# Substitutions in a minibinder against olivetolic acid cyclase

The target is olivetolic acid cyclase from Cannabis sativa.

Target sequence: MAVKHLIVLKFKDEITEAQKEEFFKTYVNLVNIIPAMKDVYWGKDVTQKNKEEGYTHIVEVTFESVETIQDYIIHPAHVGFGDVYRSFWEKLLIFDYTPRK

Starting binder: SEEEAIKLALELVDEIVDLREKNKDLDKISSYLKELLKIAANSEKAYEEIKEQHKEIGTEKSNELLDYVEDYVKGLVI

Folding the sequences together gives this model.
Amino acid sequence: MAVKHLIVLKFKDEITEAQKEEFFKTYVNLVNIIPAMKDVYWGKDVTQKNKEEGYTHIVEVTFESVETIQDYIIHPAHVGFGDVYRSFWEKLLIFDYTPRK
Amino acid sequence: SEEEAIKLALELVDEIVDLREKNKDLDKISSYLKELLKIAANSEKAYEEIKEQHKEIGTEKSNELLDYVEDYVKGLVI
Repeated sequence: MAVKHLIVLKFKDEITEAQKEEFFKTYVNLVNIIPAMKDVYWGKDVTQKNKEEGYTHIVEVTFESVETIQDYIIHPAHVGFGDVYRSFWEKLLIFDYTPRK
Repeated sequence: SEEEAIKLALELVDEIVDLREKNKDLDKISSYLKELLKIAANSEKAYEEIKEQHKEIGTEKSNELLDYVEDYVKGLVI
């Protein structure tokens, strides 16, 4: 049963727009490296309904199951992404959910 | 046991760091990391002990790994 890995994030104030573009380009490319990742979408908040908390961007990844999320977490490419980019974000909200109608 | 879990967690940190520095045995890194994350998520004392060692004598590479473990335990791994 498919699981959506949803990340809402706020970048640190010093992170430039060019750095944010590098961040997402590199993250999206993990789909080509990590077999567990299916489809990645990301975007910037366009309505700003939650701007008091400072979150600005959202990422969504599809996994076939909760178990395959673990394969992604332990994958060296994901660990390596964290080594380079962990200092970019100030805070995250993360949800893993099975879509329902 | 909790004491055995702490000893294993510390050994896994050392092994993962060594393998990453040598850029070898990526499947082993993943397997060891899976075990380390399981210990950290299921033993608060083991998690606190590896954090304490990290604070006192950590290298850049071990600090990166332990930050990743902390993020995992807190549910904040991107």

Every structure here is modeled and every verdict on binding is a prediction, with nothing measured.

## R20F + L26F + Y68F + V77Y

Against the starting design, our first reference, this variant is predicted to be very harmful. In the reference, binder Arg20 forms a salt bridge with target Asp83, and binder Tyr68 hydrogen-bonds to target His78 and the Ile73 backbone. Binder Leu26 rests on target Pro76, while binder Val77 only grazes the surface. The variant has no reliable placement, but phenylalanine offers neither arginine's charge nor tyrosine's hydroxyl, so lost polar contacts are a plausible cause.

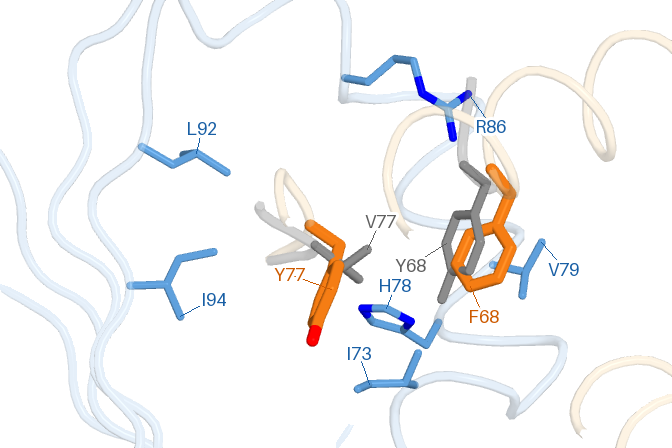
Y68F and V77Y near target Ile73, His78 and Val79, with old side chains gray, new ones orange and target residues blue. Only one of the repeated predictions is pictured each time, with dashes for its possible hydrogen bonds; the text goes by what most predictions agree on, which may be fewer bonds.

## R20H + G75W + L76W + V77S

A much weaker binder is expected, and no convincing complex emerges. Histidine is shorter than arginine and mostly neutral, making it a poor replacement in the bridge to target Asp83. Two tryptophans may also crowd the binder's tail, where Gly75 and Leu76 lie against target Ile94 and Leu92, respectively.

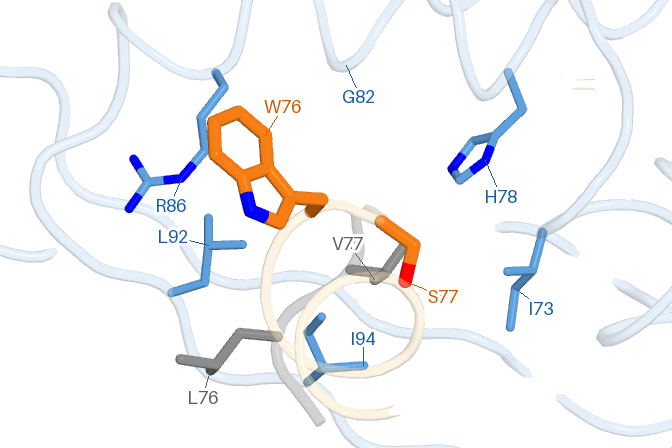
V77S and L76W with target His78, Arg86, Leu92 and Ile94.

## L76I + I78L

These two substitutions are predicted to be very harmful. In the reference, binder Leu76 touches target Leu92. The binder's last residue, Ile78, nestles among target Ile7, Phe23, Phe81 and Trp89, with backbone hydrogen bonds to target His5 and Tyr72. Only side-chain branching changes, which suggests a shape-sensitive tail, but the variant's placement is too uncertain to show a cause.

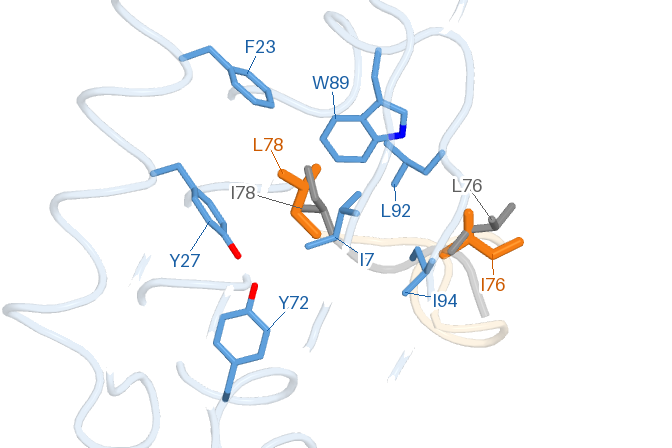
I78L and L76I among target Ile7, Phe23, Trp89 and Leu92.

## I6V + E64Q

This variant is expected to be a slightly stronger binder and becomes the reference. Binder Glu64 puts a negative charge beside target Asp83. Glutamine is about the same size but neutral, keeps the packing and adds a hydrogen bond to that aspartate's backbone. Relief of repulsion is the likely benefit, although I6V, away from the interface, is not tested separately. Binder Asp71 loses its packing against target Arg86.

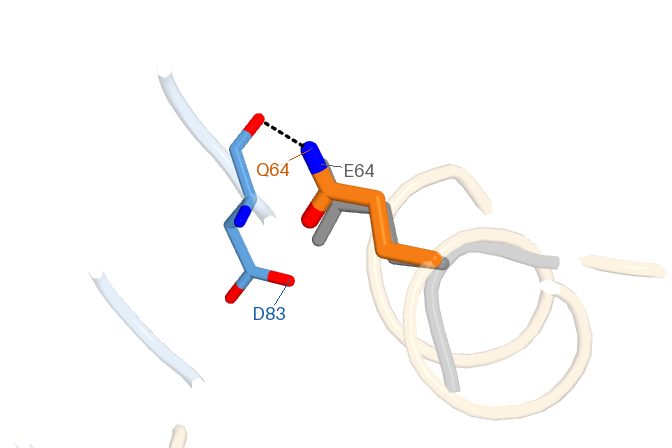
E64Q beside target Asp83.

## I29S + Q64H

The pair is predicted to be harmful, though with some doubt, and is not kept. Binder His64 hydrogen-bonds to target Asp83 but lacks glutamine's packing, and the salt bridge from binder Arg20 disappears. Binder positions 26 and 29 lose touch with target Pro76, and binder Ser30 stops packing against target Ile74. New contacts with target Arg86 and Trp89 apparently do not compensate.

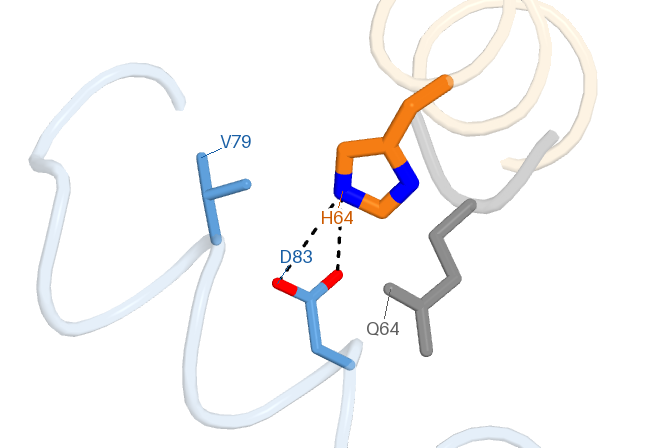
Q64H beside target Val79 and Asp83.

## S30A + Q64Y + Y68L

Here the expectation is a weaker binder. Binder Tyr64 spreads across target Val79, Gly82, Asp83 and Arg86. However, binder Ala30 cannot make serine's hydrogen bond to the target Ile74 backbone, and binder Leu68 keeps only the packing against target Ile73, without tyrosine's hydrogen bonds. Those directional bonds may be worth more than the added surface.

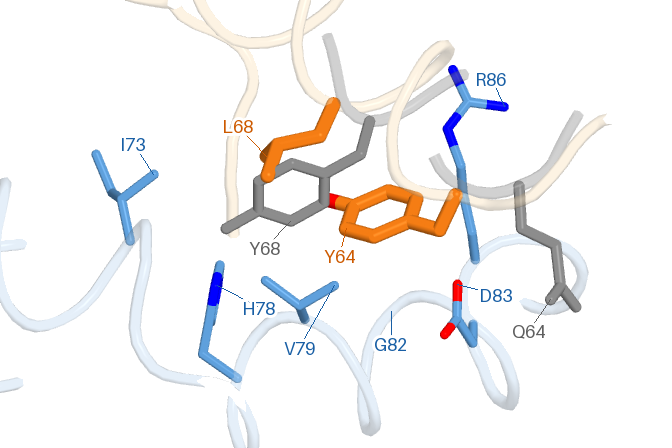
Q64Y and Y68L with target Ile73, His78, Val79, Asp83 and Arg86.

## A41K + Q64K + I78L

Together these are predicted to be helpful, and all three enter the reference. Binder Lys64 preserves glutamine's contacts with target Asp83 and brings a complementary charge. Binder Leu78 keeps the terminal backbone hydrogen bonds while trading target Ile7 and Phe81 for Tyr27 and Leu92 in this model. Binder Ile29 now rests on target Pro76, and binder Lys41 makes no lasting contact.

I78L also appeared in the very harmful pair with L76I. Either L76I was the problem there, or leucine's effect depends on the surrounding sequence.

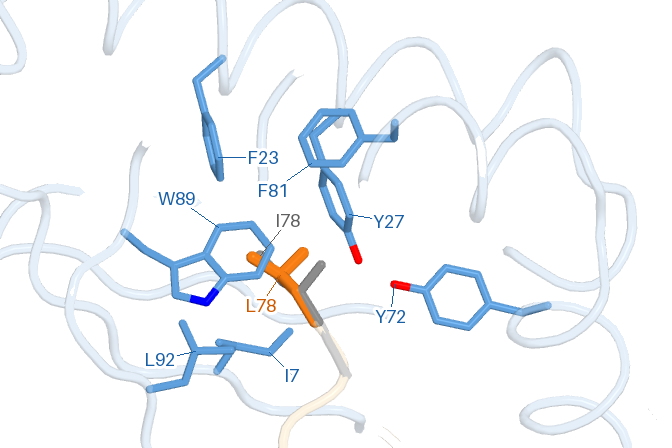
I78L among target Ile7, Phe23, Tyr27, Phe81, Trp89 and Leu92.

## Y47F + S62A + D67L + L76T

The result is expected to be a stronger binder and takes over as the reference. Binder Asp67 had no steady partner in the previous reference, whereas Leu67 lies against target Arg86, plausibly using the nonpolar stretch of that side chain. Binder Thr76 brushes target Leu92 and Ile94 just as leucine did, and neighboring Val77 on the binder settles against target Ile73. Binder positions 47 and 62 are off the interface, so any contribution from them is presumably indirect.

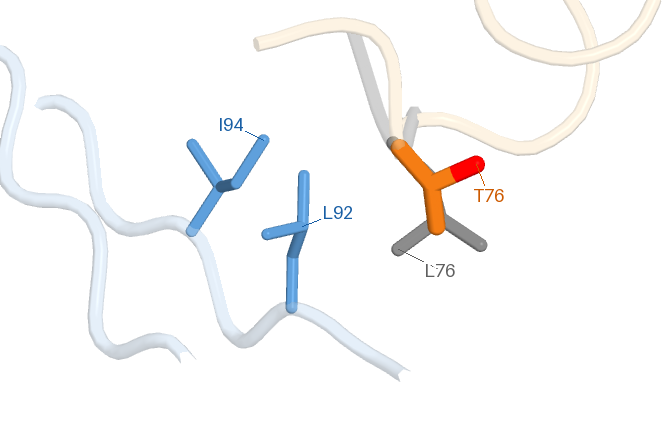
L76T beside target Leu92 and Ile94.

## S30W + L67Q

This combination is predicted to be very harmful. Binder Gln67 still reaches target Arg86, but binder Trp30 gives up serine's hydrogen bond to target Ile74 and lies on target Pro76 and Val79. The binder's Leu26, Ile29 and Leu33 all lose their former partners, suggesting that the large ring displaces its second helix.

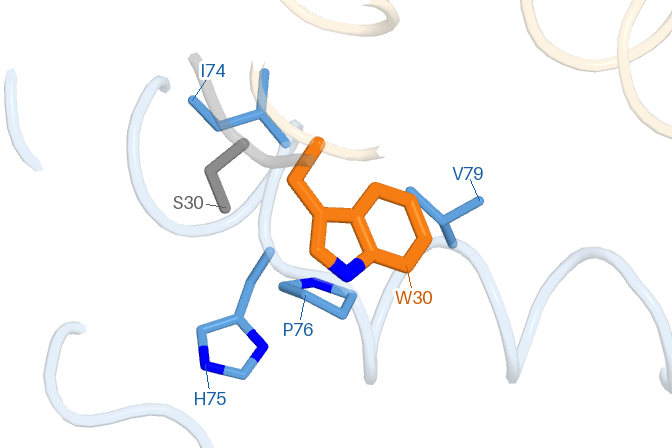
S30W with target Ile74, His75, Pro76 and Val79.

## L33E + K64H

The variant is expected to be a far weaker binder and has no dependable docked position. L33E puts a charge where the binder meets hydrophobic target Ile74, while K64H removes the flexible, positive side chain beside target Asp83. Either could be costly.

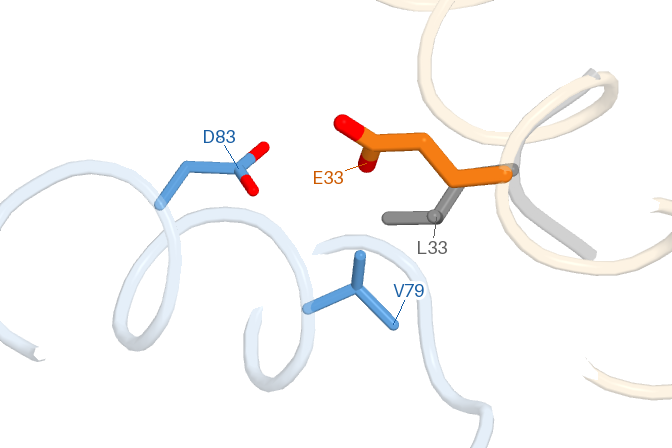
L33E with target Val79 and Asp83, with the old binder overlaid on the new pose.

## K34S + G75V + V77L

These substitutions are predicted to be very harmful, leaving the bound arrangement uncertain. Serine may be too short to replace binder Lys34 against target Ile74. In the binder's tail, valine restricts backbone angles available to Gly75, and leucine may not fit against target Ile73 as binder Val77 does.

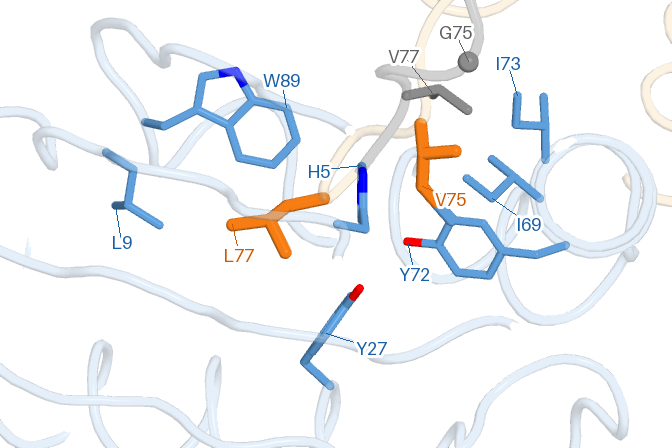
V77L and G75V near target His5, Tyr72, Ile73 and Trp89, with the old binder overlaid on the new pose.

## V6I + L26E + D71Q + L78I

A much weaker binder is expected from this set. Binder Gln71 hydrogen-bonds to target Arg86 but cannot reproduce aspartate's salt bridge, and binder Glu26 sets a charge against nonpolar target Pro76. Restoring binder Ile78 exchanges target Tyr27 and Leu92 for Phe81, and binder Lys64 loses its hydrogen bond. With binder position 6 out of contact, the other three substitutions are the likelier causes.

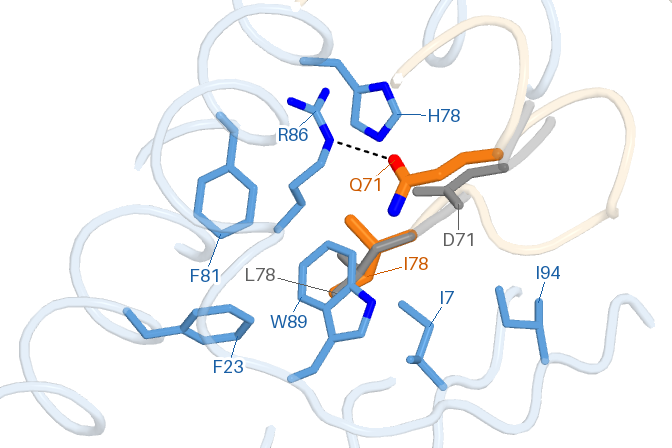
L78I and D71Q with target Phe23, Phe81, Arg86 and Trp89.

## R20F + S30N

This pair is predicted to be very harmful, and the model cannot place it with confidence. Phenylalanine cannot form the salt bridge to target Asp83. Asparagine can donate a hydrogen bond, but may be too large for the spot where binder Ser30 meets the target Ile74 backbone.

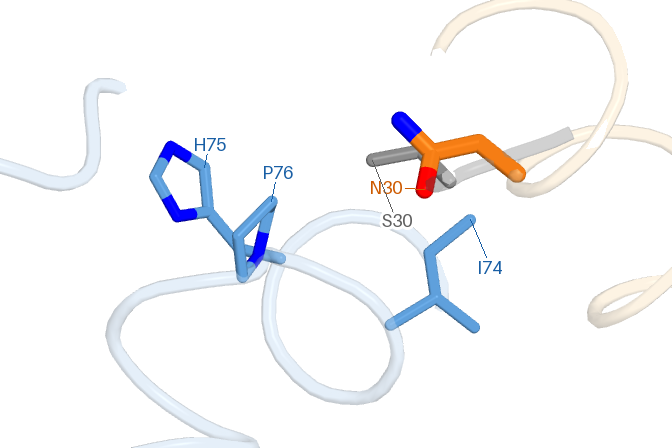
S30N beside target Ile74, His75 and Pro76.

## E35I + K64M + K74R

The variant is expected to be a slightly weaker binder, so the reference stands. Binder Met64 lies against target Asp83 and Arg86, without lysine's charge or hydrogen bond. That packing may explain why the cost is small. Binder Leu78 also loses a contact with target Ile7 that is present in the current reference, while binder positions 35 and 74 stay off the interface.

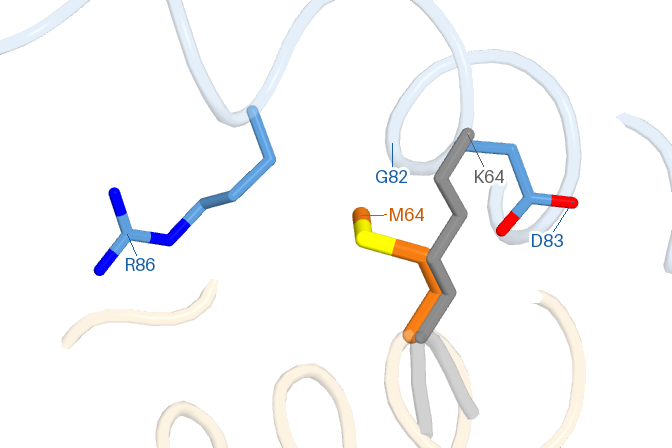
K64M beside target Gly82, Asp83 and Arg86.

## R20W + L33M + G75M + V77M

Taken together, these are predicted to be very harmful. Binder Trp20 leans on target Val79 in place of the bridge to target Asp83, and binder Lys64 loses its hydrogen bond to the same aspartate. Binder Met33 retains contact with target Ile74, but the two tail methionines only skim the surface. Extra hydrophobic bulk seems a poor exchange for the polar contacts.

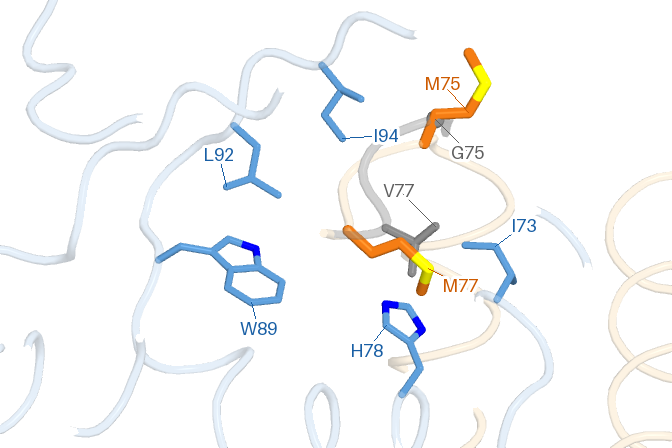
V77M and G75M with target Ile73, His78, Trp89, Leu92 and Ile94.

## S30A + G58N + E60K + L78I

This variant is expected to be a weaker binder. Binder Ala30 still touches target Ile74 but lacks the hydrogen bond. Binder Ile78 keeps all of leucine's partners and adds target Phe81, yet the binder's Leu67 and Val77 lose their packing. Binder positions 58 and 60 make no lasting contact. The missing serine hydroxyl is a reasonable suspect, since both variants containing S30A fall behind.

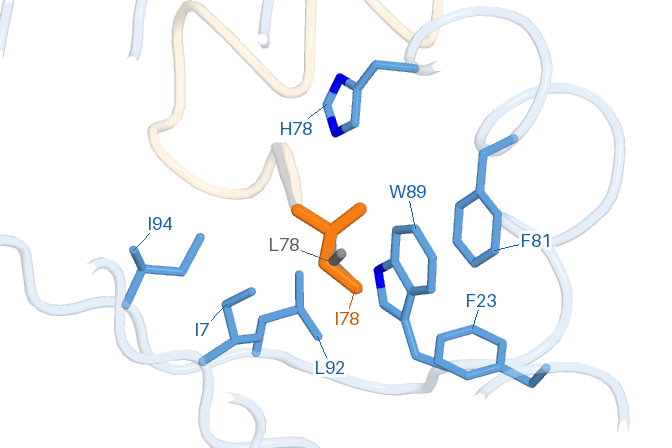
L78I among target Ile7, Phe23, Phe81, Trp89 and Leu92.

## Y68L + T76F + L78F

The three substitutions are predicted to be very harmful, with no trustworthy complex to inspect. Leucine cannot make binder Tyr68's hydrogen bonds to target Ile73 and His78. The phenylalanines may also be too bulky for the tail's site, particularly the pocket already occupied by binder Leu78.

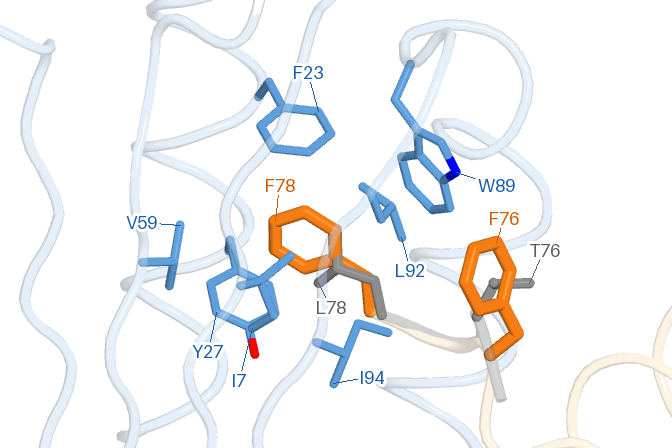
L78F and T76F with target Phe23, Tyr27, Trp89, Leu92 and Ile94.

## R20L + F47Y + E49K + N63F

A far weaker binder is expected, and its position on the target is unresolved. Of the binder residues replaced, only Arg20 has a steady target contact in the reference. Losing its bridge to target Asp83 is the simplest explanation, though the other substitutions could disturb the binder's fold.

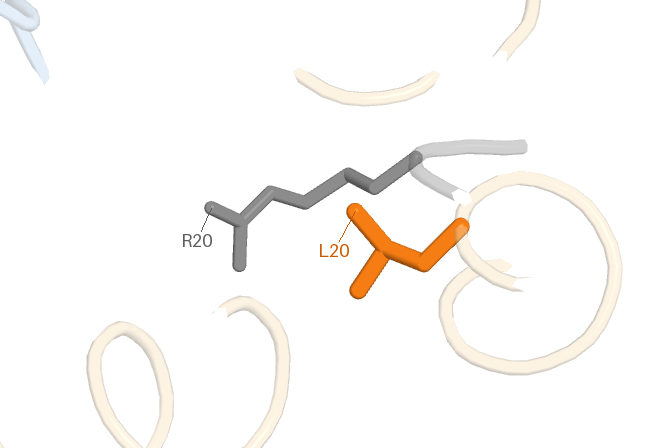
R20L with the old binder overlaid on the new pose and no target residue near enough to draw.

## The resulting design and what the target wants

The best design is the reference established by Y47F + S62A + D67L + L76T. Relative to the start it carries I6V + A41K + Y47F + S62A + E64K + D67L + L76T + I78L. It is expected to be a much stronger binder, and its interface is modeled with confidence.

Final sequence: SEEEAVKLALELVDEIVDLREKNKDLDKISSYLKELLKIAKNSEKAFEEIKEQHKEIGTEKANKLLLYVEDYVKGTVL

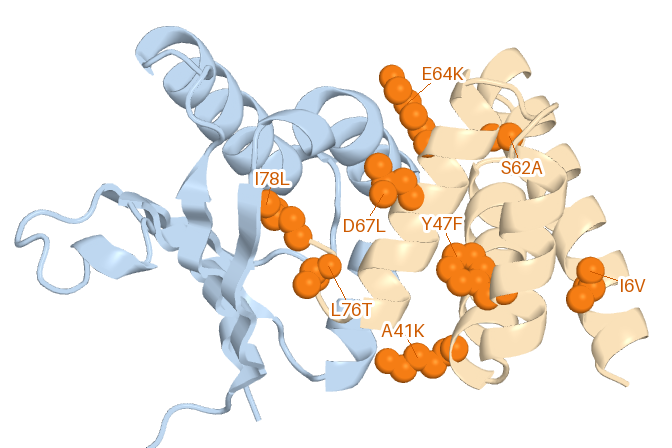
The final complex, with the target pale blue, the binder pale orange and side chains that differ from the start as orange spheres.

Every variant combines substitutions, so preferences at single positions are inferences. Around target Asp83 and Arg86, the predictions favor complementary charges from binder Arg20, Lys64 and Asp71, with nonpolar support from binder Leu67. Every variant that replaces binder Arg20 is predicted to be very harmful. Binder position 64 is more tolerant, but seems best served by a flexible hydrogen-bond donor without negative charge.

Along target Ile73 to Val79, the predictions favor hydroxyls at binder Ser30 and Tyr68, which bond to the target backbone. Packing around them comes from the binder's Leu26, Ile29, Leu33, Lys34, Tyr72 and Val77. At the binder's end, they favor aliphatic Leu78 in the pocket formed by target Ile7, Phe23, Tyr27, Trp89 and Leu92, with its backbone bonded to target His5 and Tyr72.

On the binder, the predictions argue against acids at positions 26 and 33, larger side chains at position 30, added bulk across tail positions 75 to 78, and giving up a salt bridge or hydrogen bond for more hydrophobic surface.